# Reading a nanobody interface on a Fido domain protein

The target, a Fido domain-containing protein from Deinococci: MTFFWKVAALGYLIIQNHGFSDANKRTALLAMETTLQWNGQYPKWSQETKTLTMKLVGAGHLSLEGLRFALLAACGYNVDQYDDLKEL

The starting nanobody: QVQLVESGGGLVQAGGSLRLSCAASGYTSSIFLMGWFRQAPGKEREGVAAMESRGSSALYADSVKGRFTISRDKGKNTVYLQMDSLKPEDTATYYCAALSRGYGGYLFAQWGQGTQVTVSS

The predicted pose of the binder on its target:
């Protein structure tokens, strides 16, 4: 599992293991953003975008793959051209 | 930027059907998810259905499974919500939403203005 998959899985795991609540959404966001920043990735997304993204995850309307794409986009990558094999 | 325009709301009897449309325009190649939320008076906005642009799979709230169908016009940036076997509990303002990558920017969320669905008993 490559880096952005692992970050998405971390956020998904927090929501899945603790149920959907505002506190769990904030914890998942913090964990994902901290992990990204520790590894030199600096996501740029508004609070409204964070809220919609986490509402979609919690409601089961954004897949793990979809969350990975959202994180890539937030970090400025072109998700249509992103090569997973270079994600080491 | 992406713009979302909803249509198709209205008043319908319980057991009836409605079809909602959400047309996306602007920088639509950057959209990777479109979906529907709804908000009844005094309640929080909740997810109803969504489609990711990569692939054909649709995701539904448990309360609408088997009654609602989300679909997408192939080659177009329009998503539909077919709402069958409507119940008074489905009465809400329905909002279209999209997640996209802005050109030269990062992840961006967009909401439509909402369309009212009222189901009378």
């Amino acid at each position: 599992m490559t880096f952005f998959w692992k970050v998405a899985a971390l956020g998904y795991l927090i929501i899945q293991n603790h149920g959907f609540s505002d506190a769990n959404k904030r914890t998942a966001l913090l964990a994902m953003e901290t992990t990204l920043q520790w590894n030199g990735q600096y996501p740029k997304w508004s609070q409204e975008t964070k809220t919609l993204t986490m509402k979609l995850v919690g409601a089961g309307h954004l897949s793990l793959e979809g969350l990975r794409f959202a994180l890539l986009a937030a970090c400025g990558y072109n998700v249509d051209q992103y090569d997973d094999l270079k994600e080491l | 930027q992406v713009q979302l325009v909803e249509s198709g709301g209205g008043l319908v009897q319980a057991g009836g059907s409605l079809r909602l449309s959400c047309a996306a325009s602007g920088y639509t190649s950057s959209i990777f998810l479109m979906g529907w939320f709804r908000q009844a008076p005094g309640k929080e906005r909740e997810g109803v259905a969504a489609m990711e642009s990569r692939g054909s799979s649709a995701l539904y709230a448990d309360s609408v499974k088997g009654r609602f169908t989300i679909s997408r016009d192939k080659g177009k940036n329009t998503v539909y919500l077919q709402m069958d076997s409507l119940k008074p509990e489905d009465t809400a303002t329905y909002y279209c939403a999209a997640l996209s990558r802005g050109y030269g920017g990062y992840l961006f969320a967009q909401w439509g203005q909402g369309t009212q669905v009222t189901v009378s008993s």

The site is a largely nonpolar helical surface of the target, including Leu52, Leu56, Phe69, Ala70, Ala73 and Ala74, bordered by loops around Trp45, His61 and Asp80. All structures and changes in binding here are predicted, and none is measured.

Numbering runs sequentially along each chain, without an antibody scheme. Every replacement is in the binder, and each trial modifies and is compared with the incumbent, the best design so far.

## The CDR2 edge

Problem: What does p.Arg54Lys do in CDR2?

Solution: It comes out level in the prediction. Binder Arg54 packs against target Phe69 and forms a salt bridge with Asp80, whereas lysine only grazes Tyr82. Binder Trp111 picks up target Glu48. The salt bridge appears dispensable, and the starting design stays.

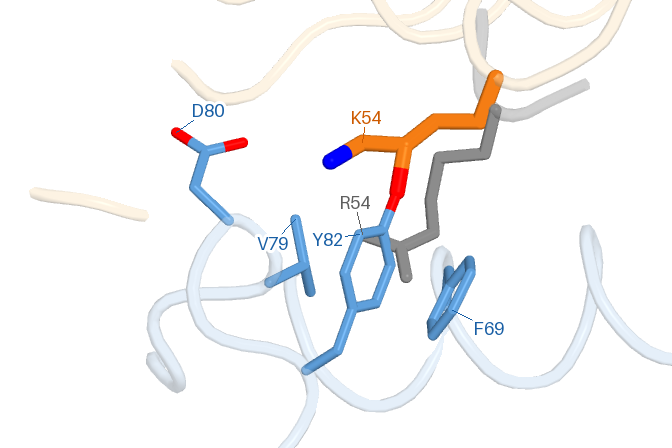
Close-up of p.Arg54Lys near target Phe69, Asp80 and Tyr82, with the old side chain gray, the new one orange and target residues blue. In every panel, a dashed line is a polar contact in that particular model; the text counts only contacts that most of the models share.

Problem: What if p.Arg54Lys is joined by p.Ala58Ser?

Solution: The prediction is again a tie. This time lysine keeps the contact with target Phe69, still without the salt bridge. Binder position 58 has no stable contact as either residue. Neither replacement is kept.

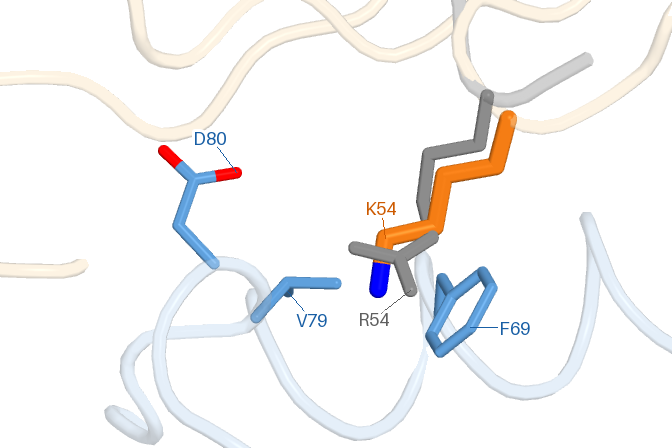
Close-up of p.Arg54Lys with target Phe69, Val79 and Asp80.

## The nonpolar face and its neighbouring loops

Problem: How do p.Glu52Gln in CDR2 and p.Leu107Asp in CDR3 fare?

Solution: They come out far behind in the prediction, with no reliable pose. Binder Glu52 hydrogen-bonds to the side chain and backbone of target Ser63, while binder Leu107 nestles among target Trp45, Thr49, Ala70, Ala73 and Ala74. Burying a charge there is probably costly, though glutamine may also weaken the hydrogen bonds.

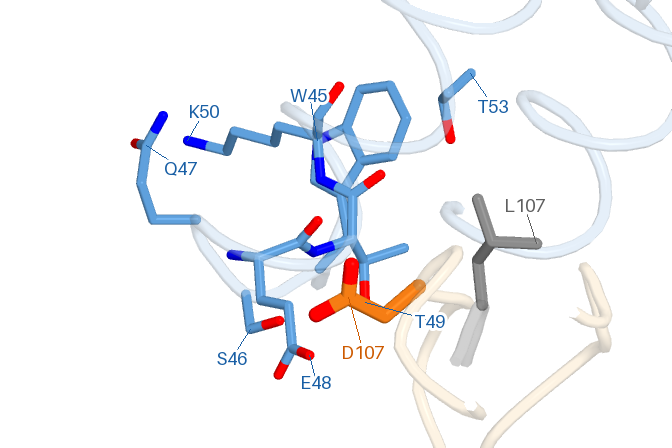
Close-up of p.Leu107Asp, laid onto the earlier design's pose, with target Trp45, Thr49 and Thr53.

Problem: What follows from p.Tyr106Phe with p.Leu107Trp in CDR3?

Solution: The prediction puts this pair far behind and cannot place it confidently. Binder Tyr106 lies against target Lys44 and Ala74 through Gly76, and phenylalanine removes only its hydroxyl. Tryptophan overfilling the leucine's pocket seems the likelier problem, but the trial cannot separate them.

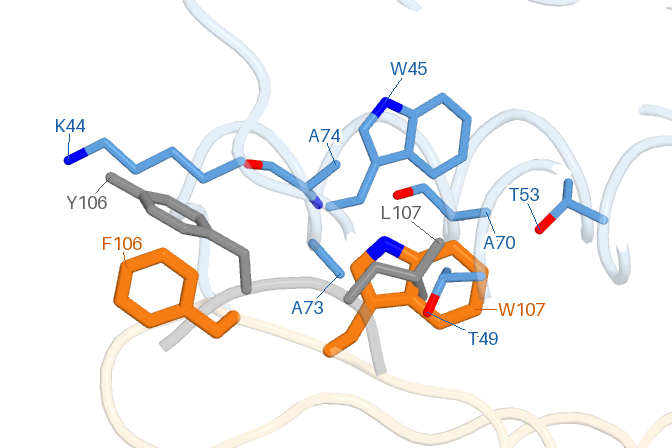
Close-up of p.Tyr106Phe and p.Leu107Trp with target Lys44, Trp45, Ala70 and Ala74.

Problem: How does p.Leu33Ile in CDR1 perform with p.Ala50Ser in CDR2?

Solution: The variant comes out behind in the prediction, and its pose is uncertain. In the incumbent, binder Leu33 rests on target Leu56 and Leu62, and binder Ala50 on target His61. Altered branching or the added hydroxyl could disturb this packing.

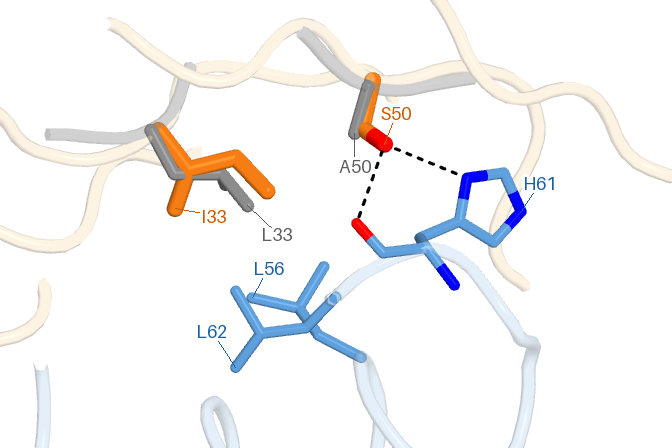
Close-up of p.Leu33Ile and p.Ala50Ser with target Leu56, His61 and Leu62.

## The flanks of CDR2 and CDR3

Problem: What comes of p.Ser57Arg in CDR2 with p.Phe108Gly in CDR3?

Solution: This design comes out ahead in the prediction and becomes the incumbent. The contacts do not explain why. Binder position 57 has no lasting contact before or after, and position 108 merely brushes target Thr49 either way. Binder Arg54 even loses its salt bridge with target Asp80.

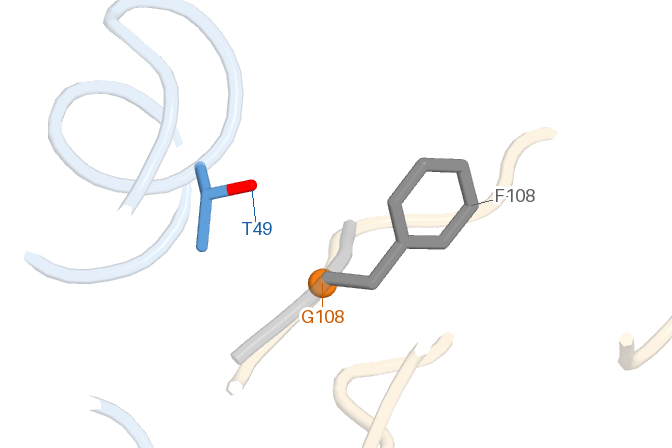
Close-up of p.Phe108Gly with target Thr49.

Problem: What does p.Tyr106Gly do alone?

Solution: Glycine comes out ahead in the prediction and is carried forward. The ring's packing gives way to a backbone-to-backbone hydrogen bond with target Ala73. Binder Leu107 gains another with target Lys44, while losing its packing on Ala73. Glycine's flexibility plausibly lets the loop settle where its main chain can pair with the target.

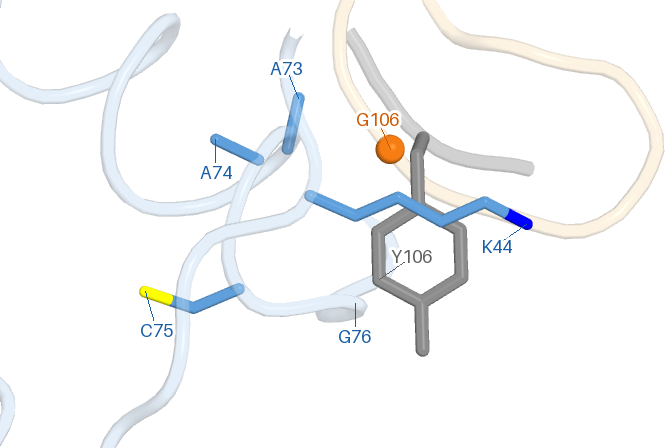
Close-up of p.Tyr106Gly with target Lys44 and Ala73 through Gly76.

## The Ser63 loop and the helices

Problem: How do p.Leu33Ala and p.Glu52Asp compare with the incumbent?

Solution: Together they come out far behind in the prediction. Alanine hardly reaches target Leu56 and Leu62. Aspartate loses glutamate's packing on Leu62 and both hydrogen bonds to Ser63, and binder Arg54 leaves target Phe69. Charge is preserved, so lost reach at one or both positions is a reasonable explanation.

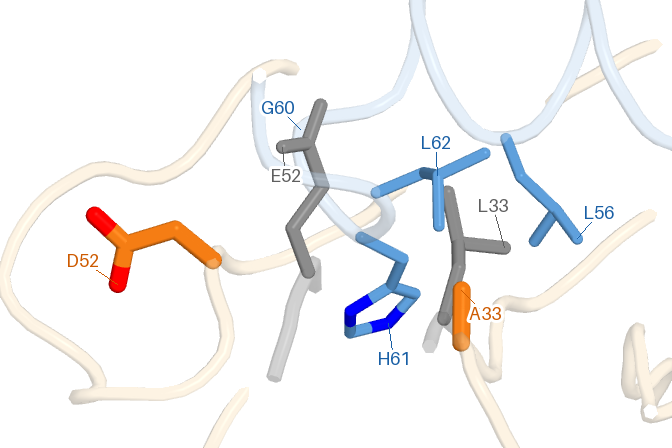
Close-up of p.Leu33Ala and p.Glu52Asp, the old binder laid onto the new pose, with target Leu56, His61 and Leu62.

Problem: What happens with p.Leu99Ile and p.Leu107Ile in CDR3?

Solution: The isomers come out far behind in the prediction. Binder position 99 still packs on target Leu52 and Leu56, and position 107 keeps its partners and adds target Ala73. Binder Leu59 gains a backbone hydrogen bond to target His61. These contacts do not account for the drop, although branching nearer the backbone might strain the loop.

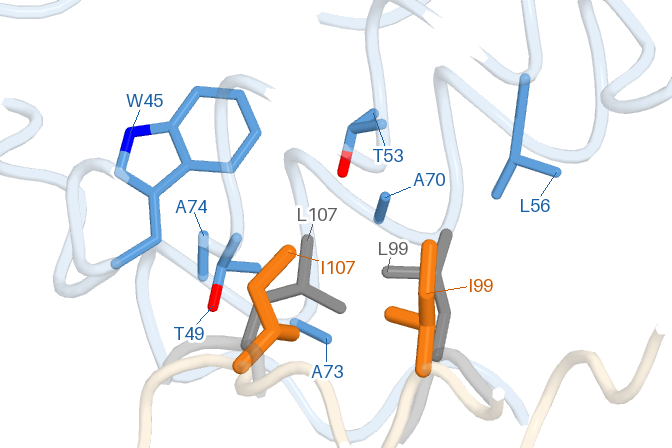
Close-up of p.Leu99Ile and p.Leu107Ile with target Trp45, Leu56, Ala70 and Ala73.

Problem: Where do p.Leu107Tyr and p.Gly108Phe leave the design?

Solution: They leave it far behind in the prediction, without a dependable pose. Phe108 was present in the starting binder, so suspicion falls more on tyrosine, which may fit the pocket beside target Trp45 poorly. Its own effect is not isolated.

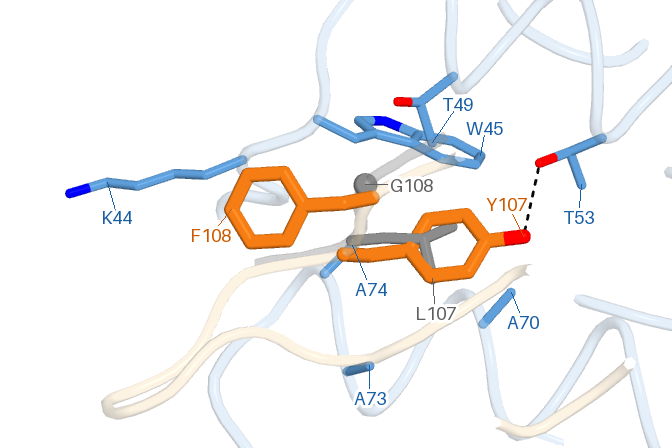
Close-up of p.Leu107Tyr and p.Gly108Phe with target Trp45, Thr49, Ala70 and Ala74.

Problem: What is the effect of p.Glu52Arg alone?

Solution: Arginine comes out behind in the prediction. It abandons target Leu62 and Ser63 for the target's tail, hydrogen-bonding to the backbone of Leu85 and Lys86 and packing on Lys86 and Leu88. Binder Leu33 loses target Leu62, and binder Arg54 loses target Phe69. The new contacts apparently cannot substitute for a carboxylate accepting hydrogen bonds from Ser63.

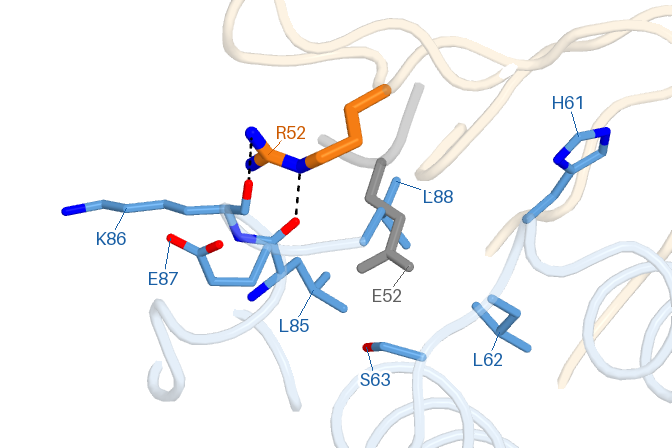
Close-up of p.Glu52Arg with target Leu62, Ser63 and Leu85 through Leu88.

Problem: How does p.Leu59Trp in CDR2 fare with p.Arg101Met in CDR3?

Solution: In the prediction, the pair comes out behind. Tryptophan extends leucine's contact with target His61 to Gly60 and Ser63. Methionine keeps target Ala73 but cannot form arginine's salt bridge with Asp80, which binder Arg54 takes over. Either replacement could be responsible, and wider contact evidently guarantees no gain.

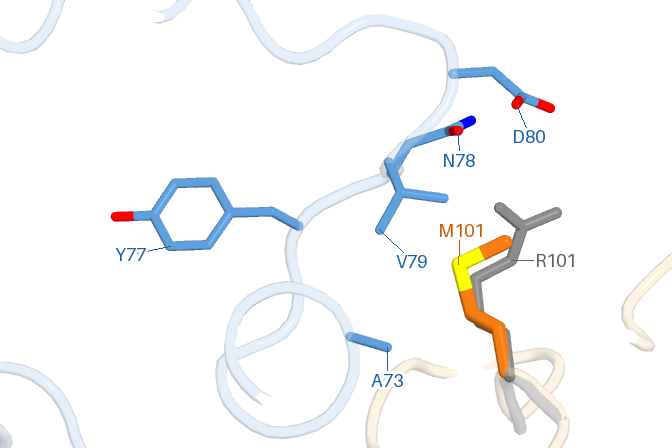
Close-up of p.Arg101Met with target Ala73, Asn78 and Asp80.

Problem: What results from p.Leu99Tyr with p.Leu107Trp?

Solution: This variant comes out far behind in the prediction, and no trustworthy pose emerges. Both binder leucines sit against the target's helices, Leu99 on target Leu52 and Leu56. Larger, rigid rings may keep the surfaces from meeting closely.

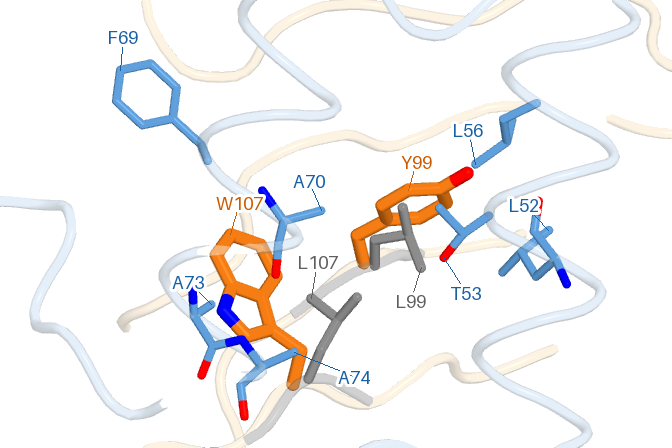
Close-up of p.Leu99Tyr and p.Leu107Trp, laid onto the earlier design's pose, with target Leu52, Leu56, Ala70 and Ala74.

## CDR1 and the surface around Phe69

Problem: What do p.Phe32Ile and p.Leu33Val do in CDR1?

Solution: They come out far ahead in the prediction, and both enter the incumbent. Binder position 32 shifts from target Ala73 and Val79 to Phe69 and Ala70. Valine keeps target Leu62 but gives up Leu56. Binder Arg57, Leu99 and Arg101 gain packing on target Ser63, Thr53 and Asn78, respectively. The smaller pair may let all three loops seat more closely, though neither replacement can be credited alone.

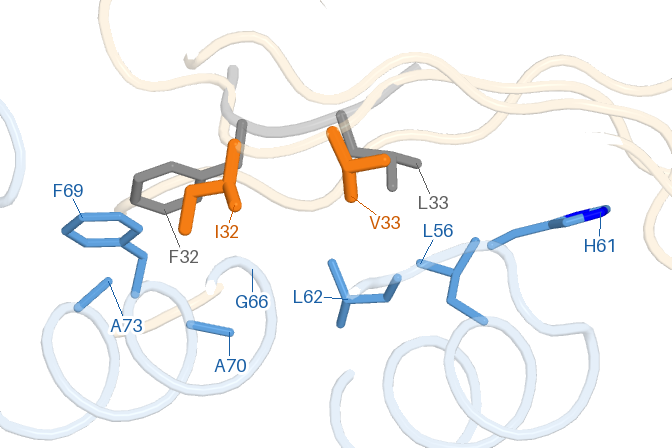
Close-up of p.Phe32Ile and p.Leu33Val with target Leu56, Leu62, Phe69 and Ala70.

Problem: How does the prediction treat p.Arg54Asp with p.Leu107Gly?

Solution: It puts them far behind, with the pose in doubt. Binder Arg54 now forms a salt bridge with target Glu65 and packs on Phe69 and Tyr82, so aspartate could be repelled. Glycine would leave the leucine's pocket empty. Either could contribute.

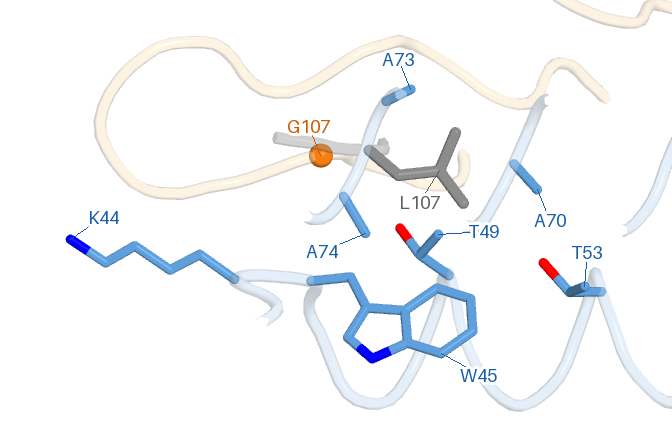
Close-up of p.Leu107Gly with target Trp45, Thr49, Ala70 and Ala74.

Problem: What about p.Ile32Phe with p.Gly106Glu?

Solution: The combination comes out behind in the prediction. Phenylalanine retains target Phe69 but loses Ala70. Glutamate only skims target Lys44, and the backbone bonds from binder positions 106 and 107 disappear. Binder Arg57 and Arg101 also lose target Ser63 and Asn78, respectively. Added bulk at either position may undo the close fit.

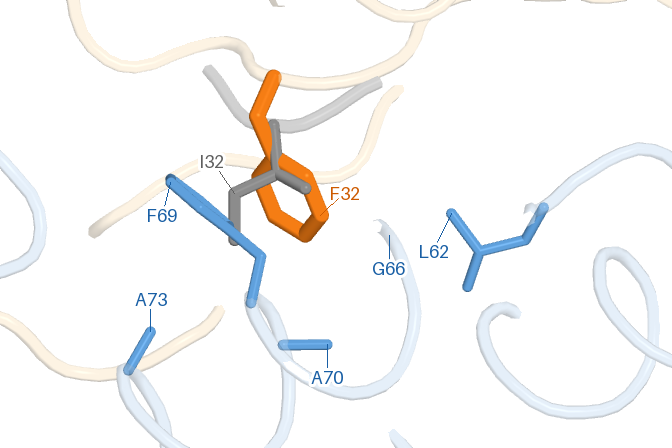
Close-up of p.Ile32Phe with target Leu62, Phe69, Ala70 and Ala73.

## The whole interface

The best design carries p.Phe32Ile, p.Leu33Val, p.Ser57Arg, p.Tyr106Gly and p.Phe108Gly. It comes out far ahead of the start in the prediction, with a confidently modelled interface.

Its sequence: QVQLVESGGGLVQAGGSLRLSCAASGYTSSIIVMGWFRQAPGKEREGVAAMESRGSRALYADSVKGRFTISRDKGKNTVYLQMDSLKPEDTATYYCAALSRGYGGGLGAQWGQGTQVTVSS

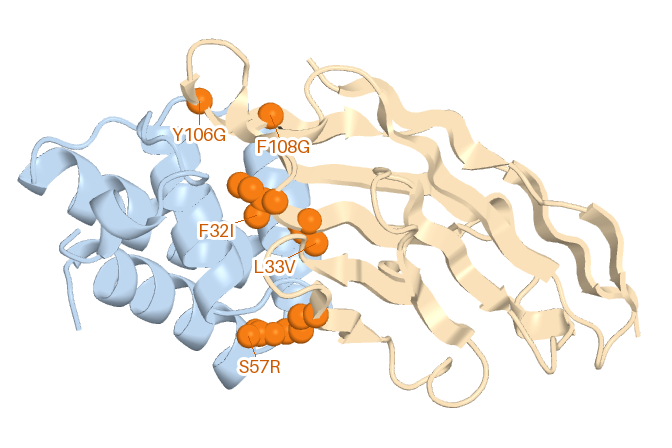
The whole final complex, with the target pale blue, the binder pale orange and side chains that differ from the start as orange spheres.

On the target's nonpolar face, the predictions favor modest aliphatic side chains: binder Leu107 beside target Trp45, Leu99 on target Leu52 and Leu56, and the Ile32 and Val33 pair on target Phe69, Ala70 and Leu62. Every variant that replaces Leu107 falls far behind, although each carries a second replacement. Binder Phe37, Ala97, Ala109 and Trp111 also cover target Leu52 but are never varied.

Around that face, the predictions favor binder Glu52 for hydrogen bonding to target Ser63, and Gly106 for backbone pairing with target Ala73 and, through Leu107, Lys44. Arg57 and Gly108 help as a pair, for unclear reasons. Binder position 54 tolerates arginine or lysine in the starting design, and a salt bridge to target Asp80 seems optional.

The predictions argue against reversing the charge at binder position 52. With less certainty, they also disfavor shortening that side chain, putting rings or isoleucine at binder positions 99 and 107, and charging or emptying the pocket that Leu107 fills.